Student: What surface does this minibinder cover on its target, the DUF86 domain-containing protein? Here are the sequences.

Target: MQKSRYLKTLSIFNMSNTHFNLQSLLEAIDKIDIYSQTFKTADDFHHDSKSFDASMMQFVVIGEIVTRLDEGYKQTHSTIPWQKVKNFRNIIAHDYFGIDADEIWSIIQNHLIPLRTDIKALLEEC

Starting binder: SEFYTRLLRELAPLIARLEREYSRAVDAGDDDSRRALFQALIGAFEDQVEAERMRHEAREREAAQ

Modelled complex:
């Protein structure tokens, strides 16, 4: 492979990989929305253990995707609070039985919806 | 990418089995099993995310040749 073609190919890989990771992130956010959208309160959501735990697993997935997202991309798109998004899983990772359902509900209602909108806009930019 | 496709094909039934065992532990009120299976599912989902990413990268590399 000529050096010029190699550099072009590497640039295409980086954009394609970023697009793939953003798509995966959007899918994880959409799963949490699906799992939680029929409940009206944090307590109702928490008491449906299967829906609640499925949502917690997706917060872990979200953290993994953000960790592996290209650092240069995150630096140039810093209006999204990538570190805060990555840290959502910290509520879960320390104690499965000590999870604060009100805090999780607040994250879903107040942070996840704006994030979903932002990720959709980034995917249209790609 | 054939390696990662095979890995994902093996992960799918493992995740499905873990999900069934998790559901049974929830229904039985078996909190020790729930906790263990929750951690196993987290690990399996993390492996799936990584394998999907690696398959994508391998396919992109193959398409560029």
């Amino acid at each position: 492979m000529q050096k010029s073609r190699y550099l072009k190919t590497l640039s295409i890989f980086n954009m394609s990989n970023t697009h793939f990771n953003l798509q995966s992130l959007l899918e994880a956010i959409d799963k949490i929305d699906i799992y939680s959208q029929t409940f009206k309160t944090a307590d109702d959501f928490h008491h449906d253990s299967k829906s609640f735990d499925a949502s917690m697993m997706q917060f872990v997935v979200i953290g993994e995707i953000v960790t592996r997202l290209d650092e240069g991309y995150k630096q140039t798109h810093s209006t999204i609070p990538w570190q805060k998004v990555k840290n959502f899983r910290n509520i879960i990772a320390h104690d499965y039985f000590g999870i604060d359902a009100d805090e999780i509900w607040s994250i879903i209602q107040n942070h996840l919806i704006p994030l979903r909108t932002d990720i959709k806009a980034l995917l249209e930019e790609c | 990418s054939e390696f990662y496709t095979r890995l994902l094909r093996e992960l799918a039934p493992l995740i499905a089995r873990l999900e069934r065992e998790y559901s049974r532990a929830v229904d039985a009120g078996d909190d020790d099993s729930r906790r263990a299976l929750f951690q196993a599912l987290i690990g399996a989902f993390e492996d799936q995310v990584e394998a999907e990413r690696m398959r994508h990268e391998a396919r992109e590399r193959e398409a560029a040749q």

Tutor: It covers a mostly helical face. The target's Met56, Met57, Val60 and Val61 form a nonpolar middle, with Lys50, Asp53 and the loop residue Tyr96 toward one end, and Arg68, Phe20, Asn17 and Phe13 toward the other. The binder's second helix runs along this face, while its first reaches the Lys50 end. Every structure and outcome here is a computed prediction, and none comes from an assay. Each mutant is compared with the parent, meaning the best design so far.

Student: What happens with glutamate in place of the binder's Arg61?

Tutor: Arg61, late in the second helix, rests against the target's Phe13. By the model, the mutant is about as likely to bind, so the parent stays. Glutamate only grazes Phe13, and the binder's Glu60 eases away from target Ser16. Tolerating a charge reversal suggests that this position contributes little.

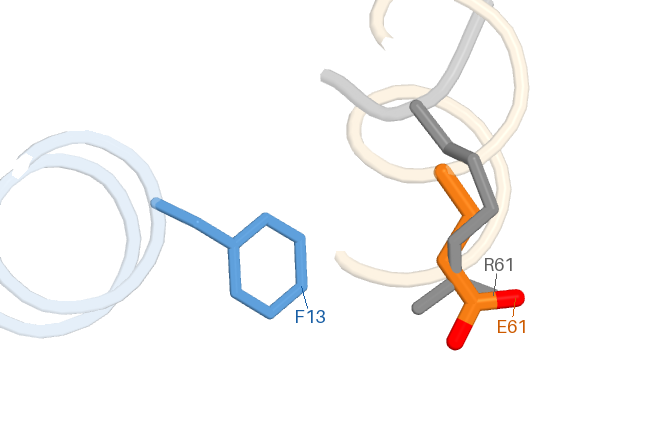
Glutamate (orange) in place of the binder's Arg61 (gray), with the target's Phe13 in blue. Each close-up shows one of several predicted models, with close polar atoms joined by dashes; the text follows the consensus of the predictions, so the two can differ.

Student: And histidine in place of Glu46?

Tutor: Midway along the second helix, Glu46 touches the target's Val60 and forms a salt bridge with its Arg89, though it also lies near the like-charged Glu64. The model makes this mutant less likely to bind and cannot place it reliably. The salt bridge may be worth more than relief from the repulsion.

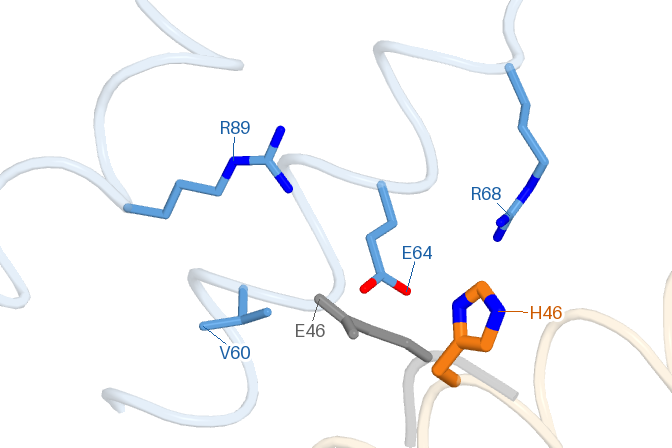
Histidine in place of Glu46, with target Val60, Glu64, Arg68 and Arg89.

Student: What about methionine in place of Phe38, together with glutamate in place of Arg61?

Tutor: Phe38, on the second helix, nestles among the target's Asp53, Met56, Met57 and Tyr96, while Arg61 meets its Phe13. Binding is predicted to be less likely, and the arrangement is uncertain. Since the glutamate alone makes little difference, methionine is the probable cause, perhaps because a flexible chain fills the site less well than a flat ring.

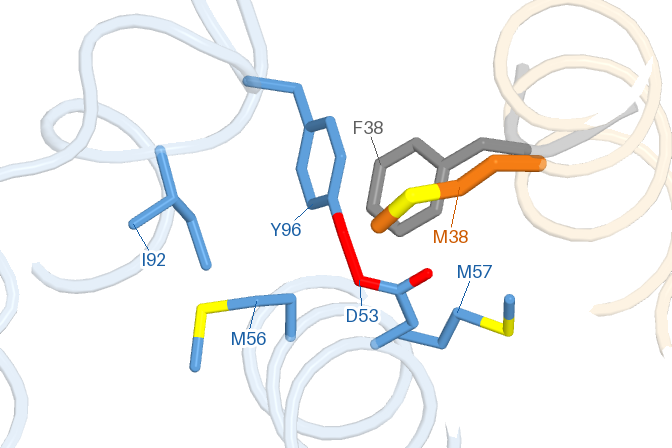
Methionine in place of Phe38, among target Asp53, Met56, Met57, Ile92 and Tyr96.

Student: And asparagine in place of Phe38?

Tutor: This removes the same ring from the target's methionines and Tyr96. The mutant is far less likely to bind, by the model, and has no dependable pose. A small polar amide presumably leaves that greasy surface poorly covered.

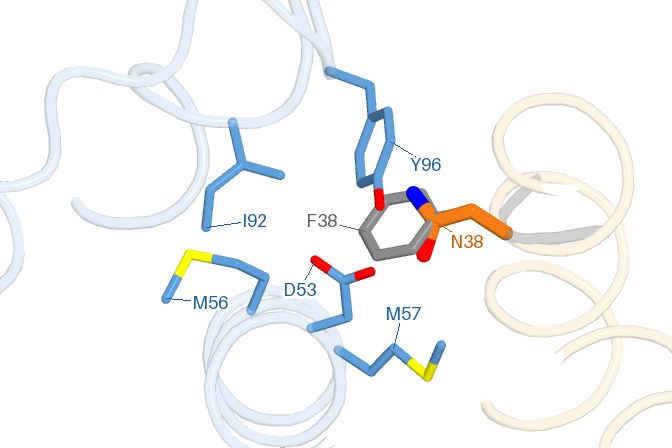
Asparagine in place of Phe38, overlaid on the parent's pose, with target Met56, Met57 and Tyr96.

Student: What does glutamine in place of Arg53 do?

Tutor: The binder's Arg53, on the second helix, lies against the target's Arg68, putting positive charges side by side. The model finds this mutant far more likely to bind, and it becomes the parent. Glutamine still touches Arg68, and also meets the target's Phe20 and hydrogen-bonds to its Asn21. The binder's Glu50, already paired with Arg68, now settles against it. The gain plausibly comes from exchanging repulsion for a neutral hydrogen-bonding group.

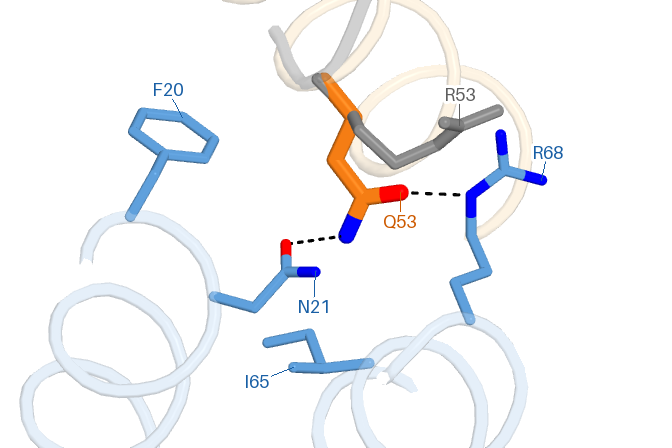
Glutamine in place of Arg53, with target Phe20, Asn21, Ile65 and Arg68.

Student: How about aspartate in place of Glu57?

Tutor: One helical turn further on, Glu57 just brushes the target's Asn17. Predicted binding becomes less likely. Aspartate does touch the target's Phe13 and hydrogen-bond to Asn17, as the binder's Gln53 now does to that asparagine too, but binder Ala64 loses touch with Phe13. These contacts do not readily explain the decline.

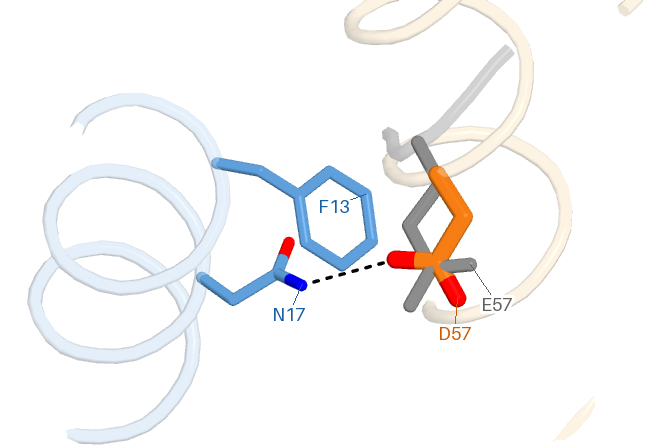
Aspartate in place of Glu57, with target Phe13 and Asn17.

Student: And serine in place of Phe38?

Tutor: In this parent, the ring contacts the target's Ile92 as well as Asp53, Met56, Met57 and Tyr96. With serine, the design is far less likely to bind, by the model, which finds no convincing placement. Serine and asparagine both cost more than methionine, suggesting that the site needs nonpolar bulk.

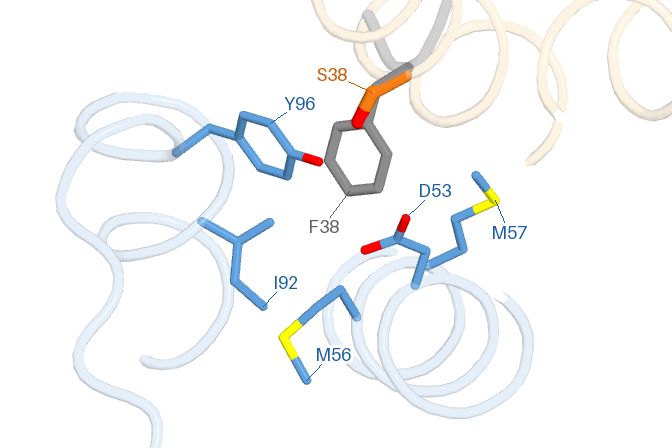
Serine in place of Phe38, overlaid on the parent's pose, with target Met56, Met57, Ile92 and Tyr96.

Student: What about arginine in place of His56?

Tutor: His56, on the second helix, hydrogen-bonds to the target's Ser16 and Asn17 and leans on its Phe20. Binding becomes far less likely in the model, with no trustworthy structure to inspect. A compact ring may combine hydrogen bonding and aromatic contact in a way that long, charged arginine cannot.

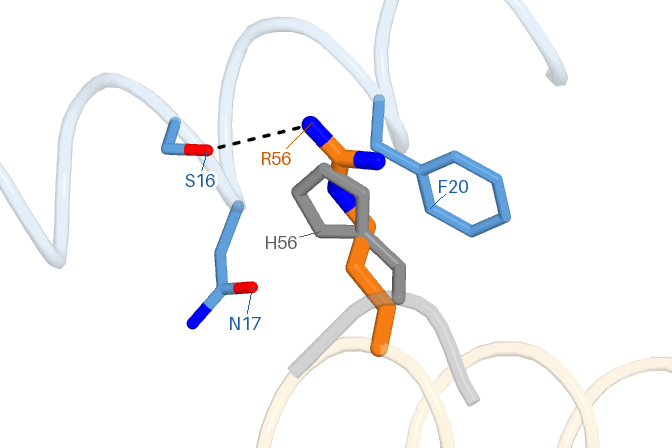
Arginine in place of His56, with target Ser16, Asn17 and Phe20.

Student: Suppose there is leucine in place of Phe45 and alanine in place of Arg61?

Tutor: Phe45 sits centrally on the target's Met57 and Val61, and Arg61 has no lasting contact in this parent. The model rates the mutant more likely to bind, so both substitutions carry forward. Leucine keeps the same partners, and alanine skims the target's Phe13. Leucine might fit more comfortably, or alanine might steady the helix, but neither can be credited separately.

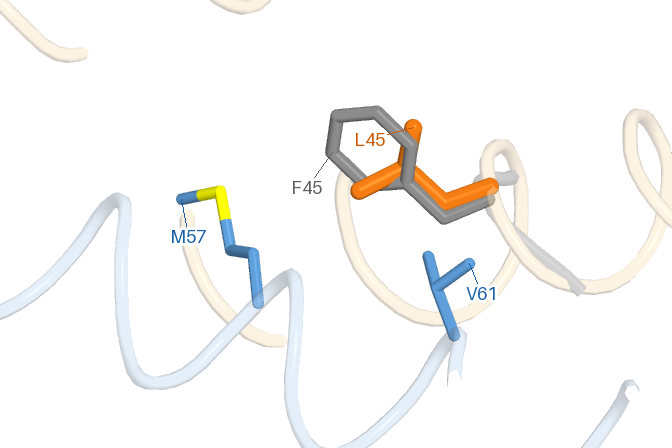
Leucine in place of Phe45, with target Met57 and Val61.

Student: And leucine in place of Glu60?

Tutor: Near the binder's tail, Glu60 touches the target's Phe13 and Ser16, hydrogen-bonding to the serine. The predicted likelihood of binding hardly moves, and the parent stays. Leucine lies against Phe13, Ser16 and Asn17, but cannot make that hydrogen bond, and the binder's His56 loses its own to Asn17. Added packing may offset the polar losses.

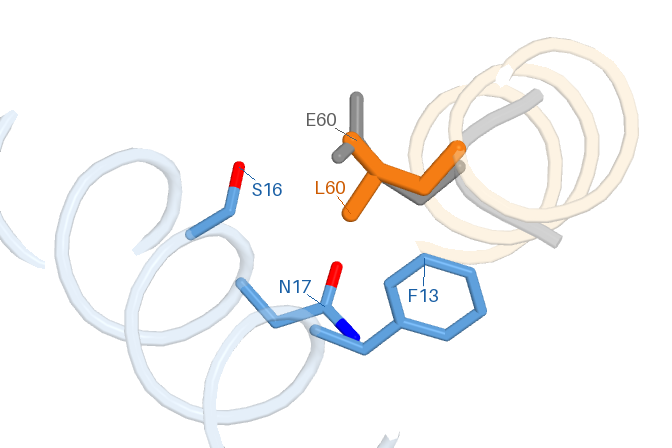
Leucine in place of Glu60, with target Phe13, Ser16 and Asn17.

Student: What happens with glycine in place of Asp27?

Tutor: Asp27, on the first helix, forms a salt bridge with the target's Lys50. By the model, this mutant is far less likely to bind. The binder sits differently, and glycine makes no consistent contact. Losing the charge pair is a likely cause, and glycine may also loosen the helix.

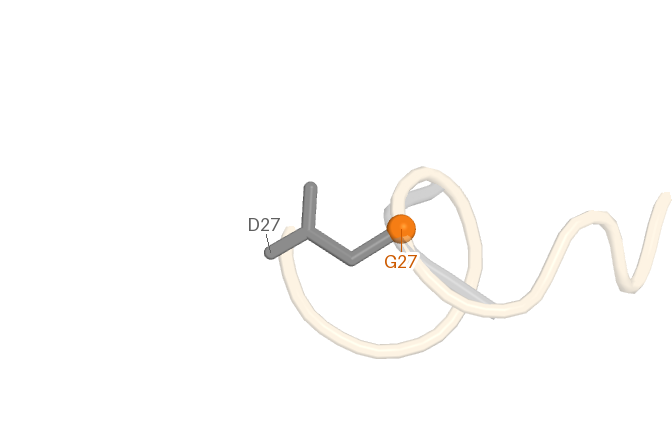
Glycine in place of Asp27, with the parent overlaid on the new pose and no target residue near enough to draw.

Student: And tyrosine in place of Asp27?

Tutor: Again the partner of the target's Lys50 is replaced. This too is far less likely to bind in the model. The pose changes, and tyrosine finds no stable partner. Since tiny and bulky neutral residues both fare badly, the missing negative charge is the simplest explanation.

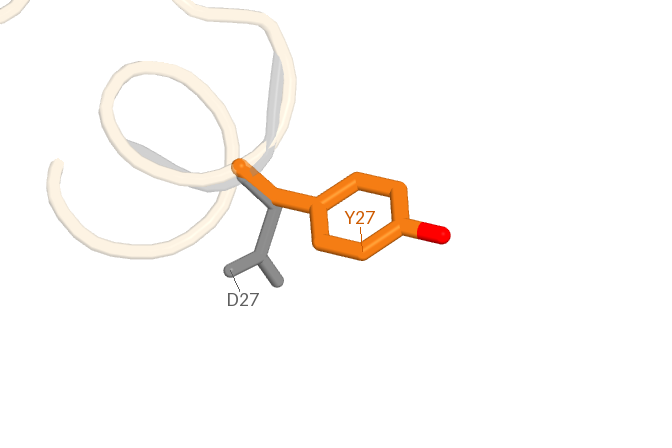
Tyrosine in place of Asp27, with the parent overlaid on the new pose and no target residue within drawing range.

Student: What about leucine in place of Arg35 with tyrosine in place of Ile42?

Tutor: Both are on the second helix. Arg35 pairs with Asp95 and touches Phe97 on the target, while Ile42 rests on its Val60. The combination is computed to be less likely to bind. Leucine keeps Phe97 but drops the salt bridge, and tyrosine reaches target Ala93 as well as Val60. The binder's Val26, Arg34 and Phe38 lose contacts with the target's Lys50, Ser49 and Asp53, respectively. Lost charge, added bulk or both could be responsible.

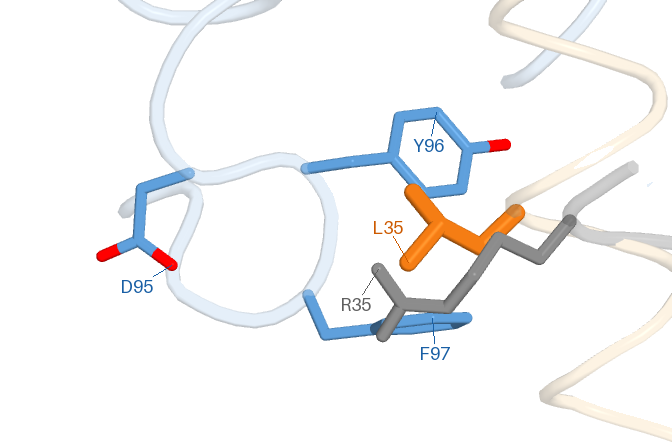
Leucine in place of Arg35, with target Asp95, Tyr96 and Phe97.

Student: And histidine in place of Tyr22?

Tutor: From the first helix, Tyr22 lies against the target's Asp53 and hydrogen-bonds to it and to Tyr96. This mutant is far more likely to bind, by the model, and is the new parent. Histidine gives up Tyr96, keeps the Asp53 interactions and adds contact with target Met57, while binder Val26 now reaches target Ser49. The smaller ring may let this helix seat more snugly.

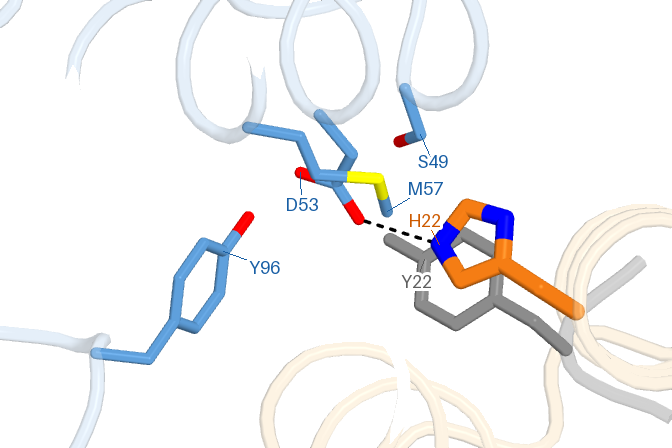
Histidine in place of Tyr22, with target Ser49, Asp53, Met57 and Tyr96.

Student: What does histidine in place of Arg34 do?

Tutor: Early in the second helix, Arg34 forms a salt bridge with the target's Asp53, and both touches and hydrogen-bonds to its Ser49 and Tyr96. The model makes binding far less likely and settles on no clear pose. Histidine, shorter and mostly uncharged, probably cannot sustain that network.

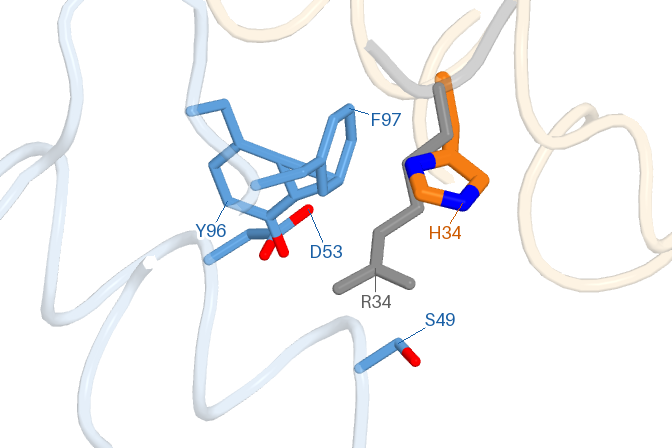
Histidine in place of Arg34, overlaid on the parent's pose, with target Ser49, Asp53, Tyr96 and Phe97.

Student: And lysine in place of Arg34?

Tutor: That keeps a positive charge where arginine meets the target's Ser49, Asp53 and Tyr96. The mutant is predicted to be far less likely to bind, and its placement is unresolved. Charge alone seems insufficient: arginine's broad, flat guanidinium group can probably span partners that lysine's amine cannot.

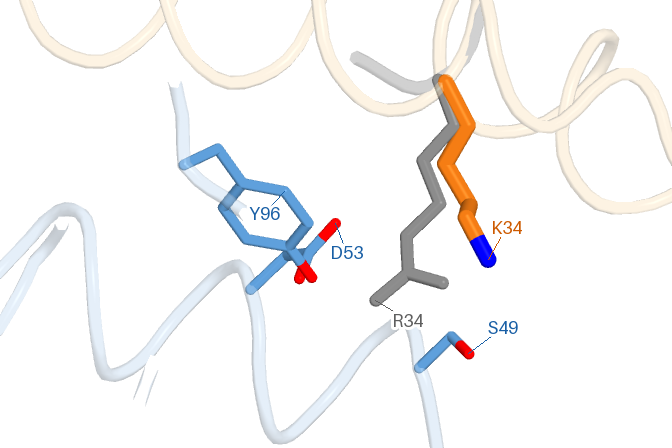
Lysine in place of Arg34, overlaid on the parent's pose, with target Ser49, Asp53 and Tyr96.

Student: How about methionine in place of Glu57 and aspartate in place of Glu60?

Tutor: Glu57 lightly touches the target's Asn17, while Glu60 contacts its Phe13 and Ser16. Modelled binding is about as likely as before, so neither substitution is kept. Methionine also only brushes Asn17, and aspartate retains Phe13 and the hydrogen bond to Ser16, though binder His56 loses its bond to Asn17. Largely similar contacts may explain the similar result.

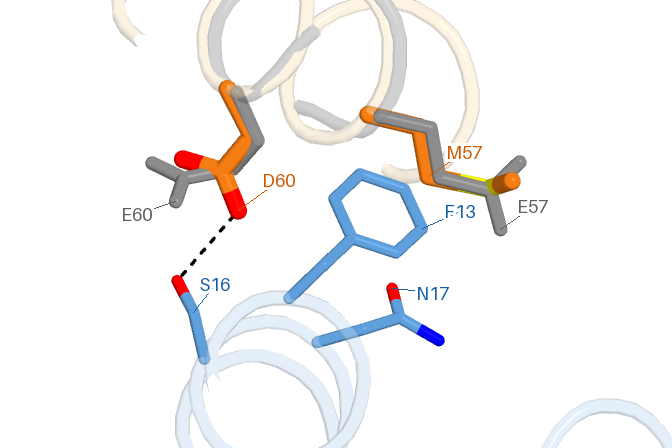
Aspartate in place of Glu60 and methionine in place of Glu57, with target Phe13, Ser16 and Asn17.

Student: And lysine in place of Arg34 with glutamate in place of His56?

Tutor: Arg34 engages the target's Ser49, Asp53 and Tyr96 at one end, and His56 its Ser16, Asn17 and Phe20 at the other. By the model, binding is far less likely, with no reliable arrangement. Lysine alone already causes a large drop, so glutamate's own effect is unclear.

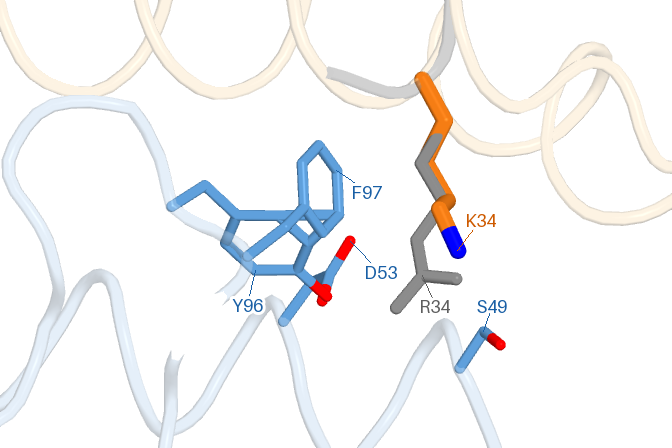
Lysine in place of Arg34 in the double mutant, overlaid on the parent's pose, with target Ser49, Asp53, Tyr96 and Phe97.

Student: What about methionine in place of Glu57 by itself?

Tutor: The glutamate has only its glancing contact with the target's Asn17. The mutant is about equally likely to bind in the model, and the parent stays. Methionine now rests on the target's Phe13, a peripheral contact that apparently adds little.

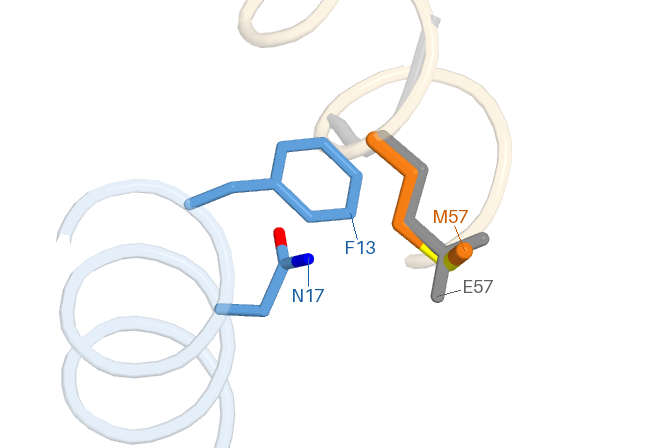
Methionine in place of Glu57, with target Phe13 and Asn17.

Student: Which design comes out best overall?

Tutor: The one with histidine in place of Tyr22, leucine in place of Phe45, glutamine in place of Arg53 and alanine in place of Arg61. By the model, it is far more likely to bind than the starting binder.

Its sequence: SEFYTRLLRELAPLIARLEREHSRAVDAGDDDSRRALFQALIGALEDQVEAEQMRHEAREAEAAQ

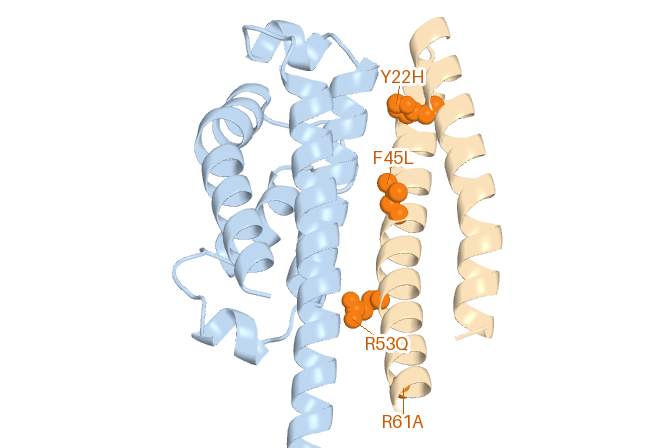
The whole final complex, with the target pale blue, the binder pale orange and the side chains that differ from the start as orange spheres.

Student: So what does this target want from a binder?

Tutor: The predictions favor a nonpolar center held between well-matched polar ends. In the center, they favor phenylalanine at binder position 38, with Leu41, Ile42 and Leu45 covering the target's Met57, Val60 and Val61, and glutamate at 46 facing its Arg89.

At one end, they favor aspartate at binder position 27 for the target's Lys50, histidine at 22 for its Asp53 and Met57, and specifically arginine at 34 for its Ser49, Asp53 and Tyr96. At the other, they favor neutral glutamine at binder position 53, by the target's Asn21 and Arg68, and histidine at 56, by its Ser16, Asn17 and Phe20. Binder positions 60 and 61 appear tolerant, and 57 accepts methionine, though aspartate fares worse.

The predictions argue against a positive charge beside the target's Arg68, small polar residues at binder position 38, removing the acids at 27 or 46, and treating lysine as interchangeable with arginine at 34.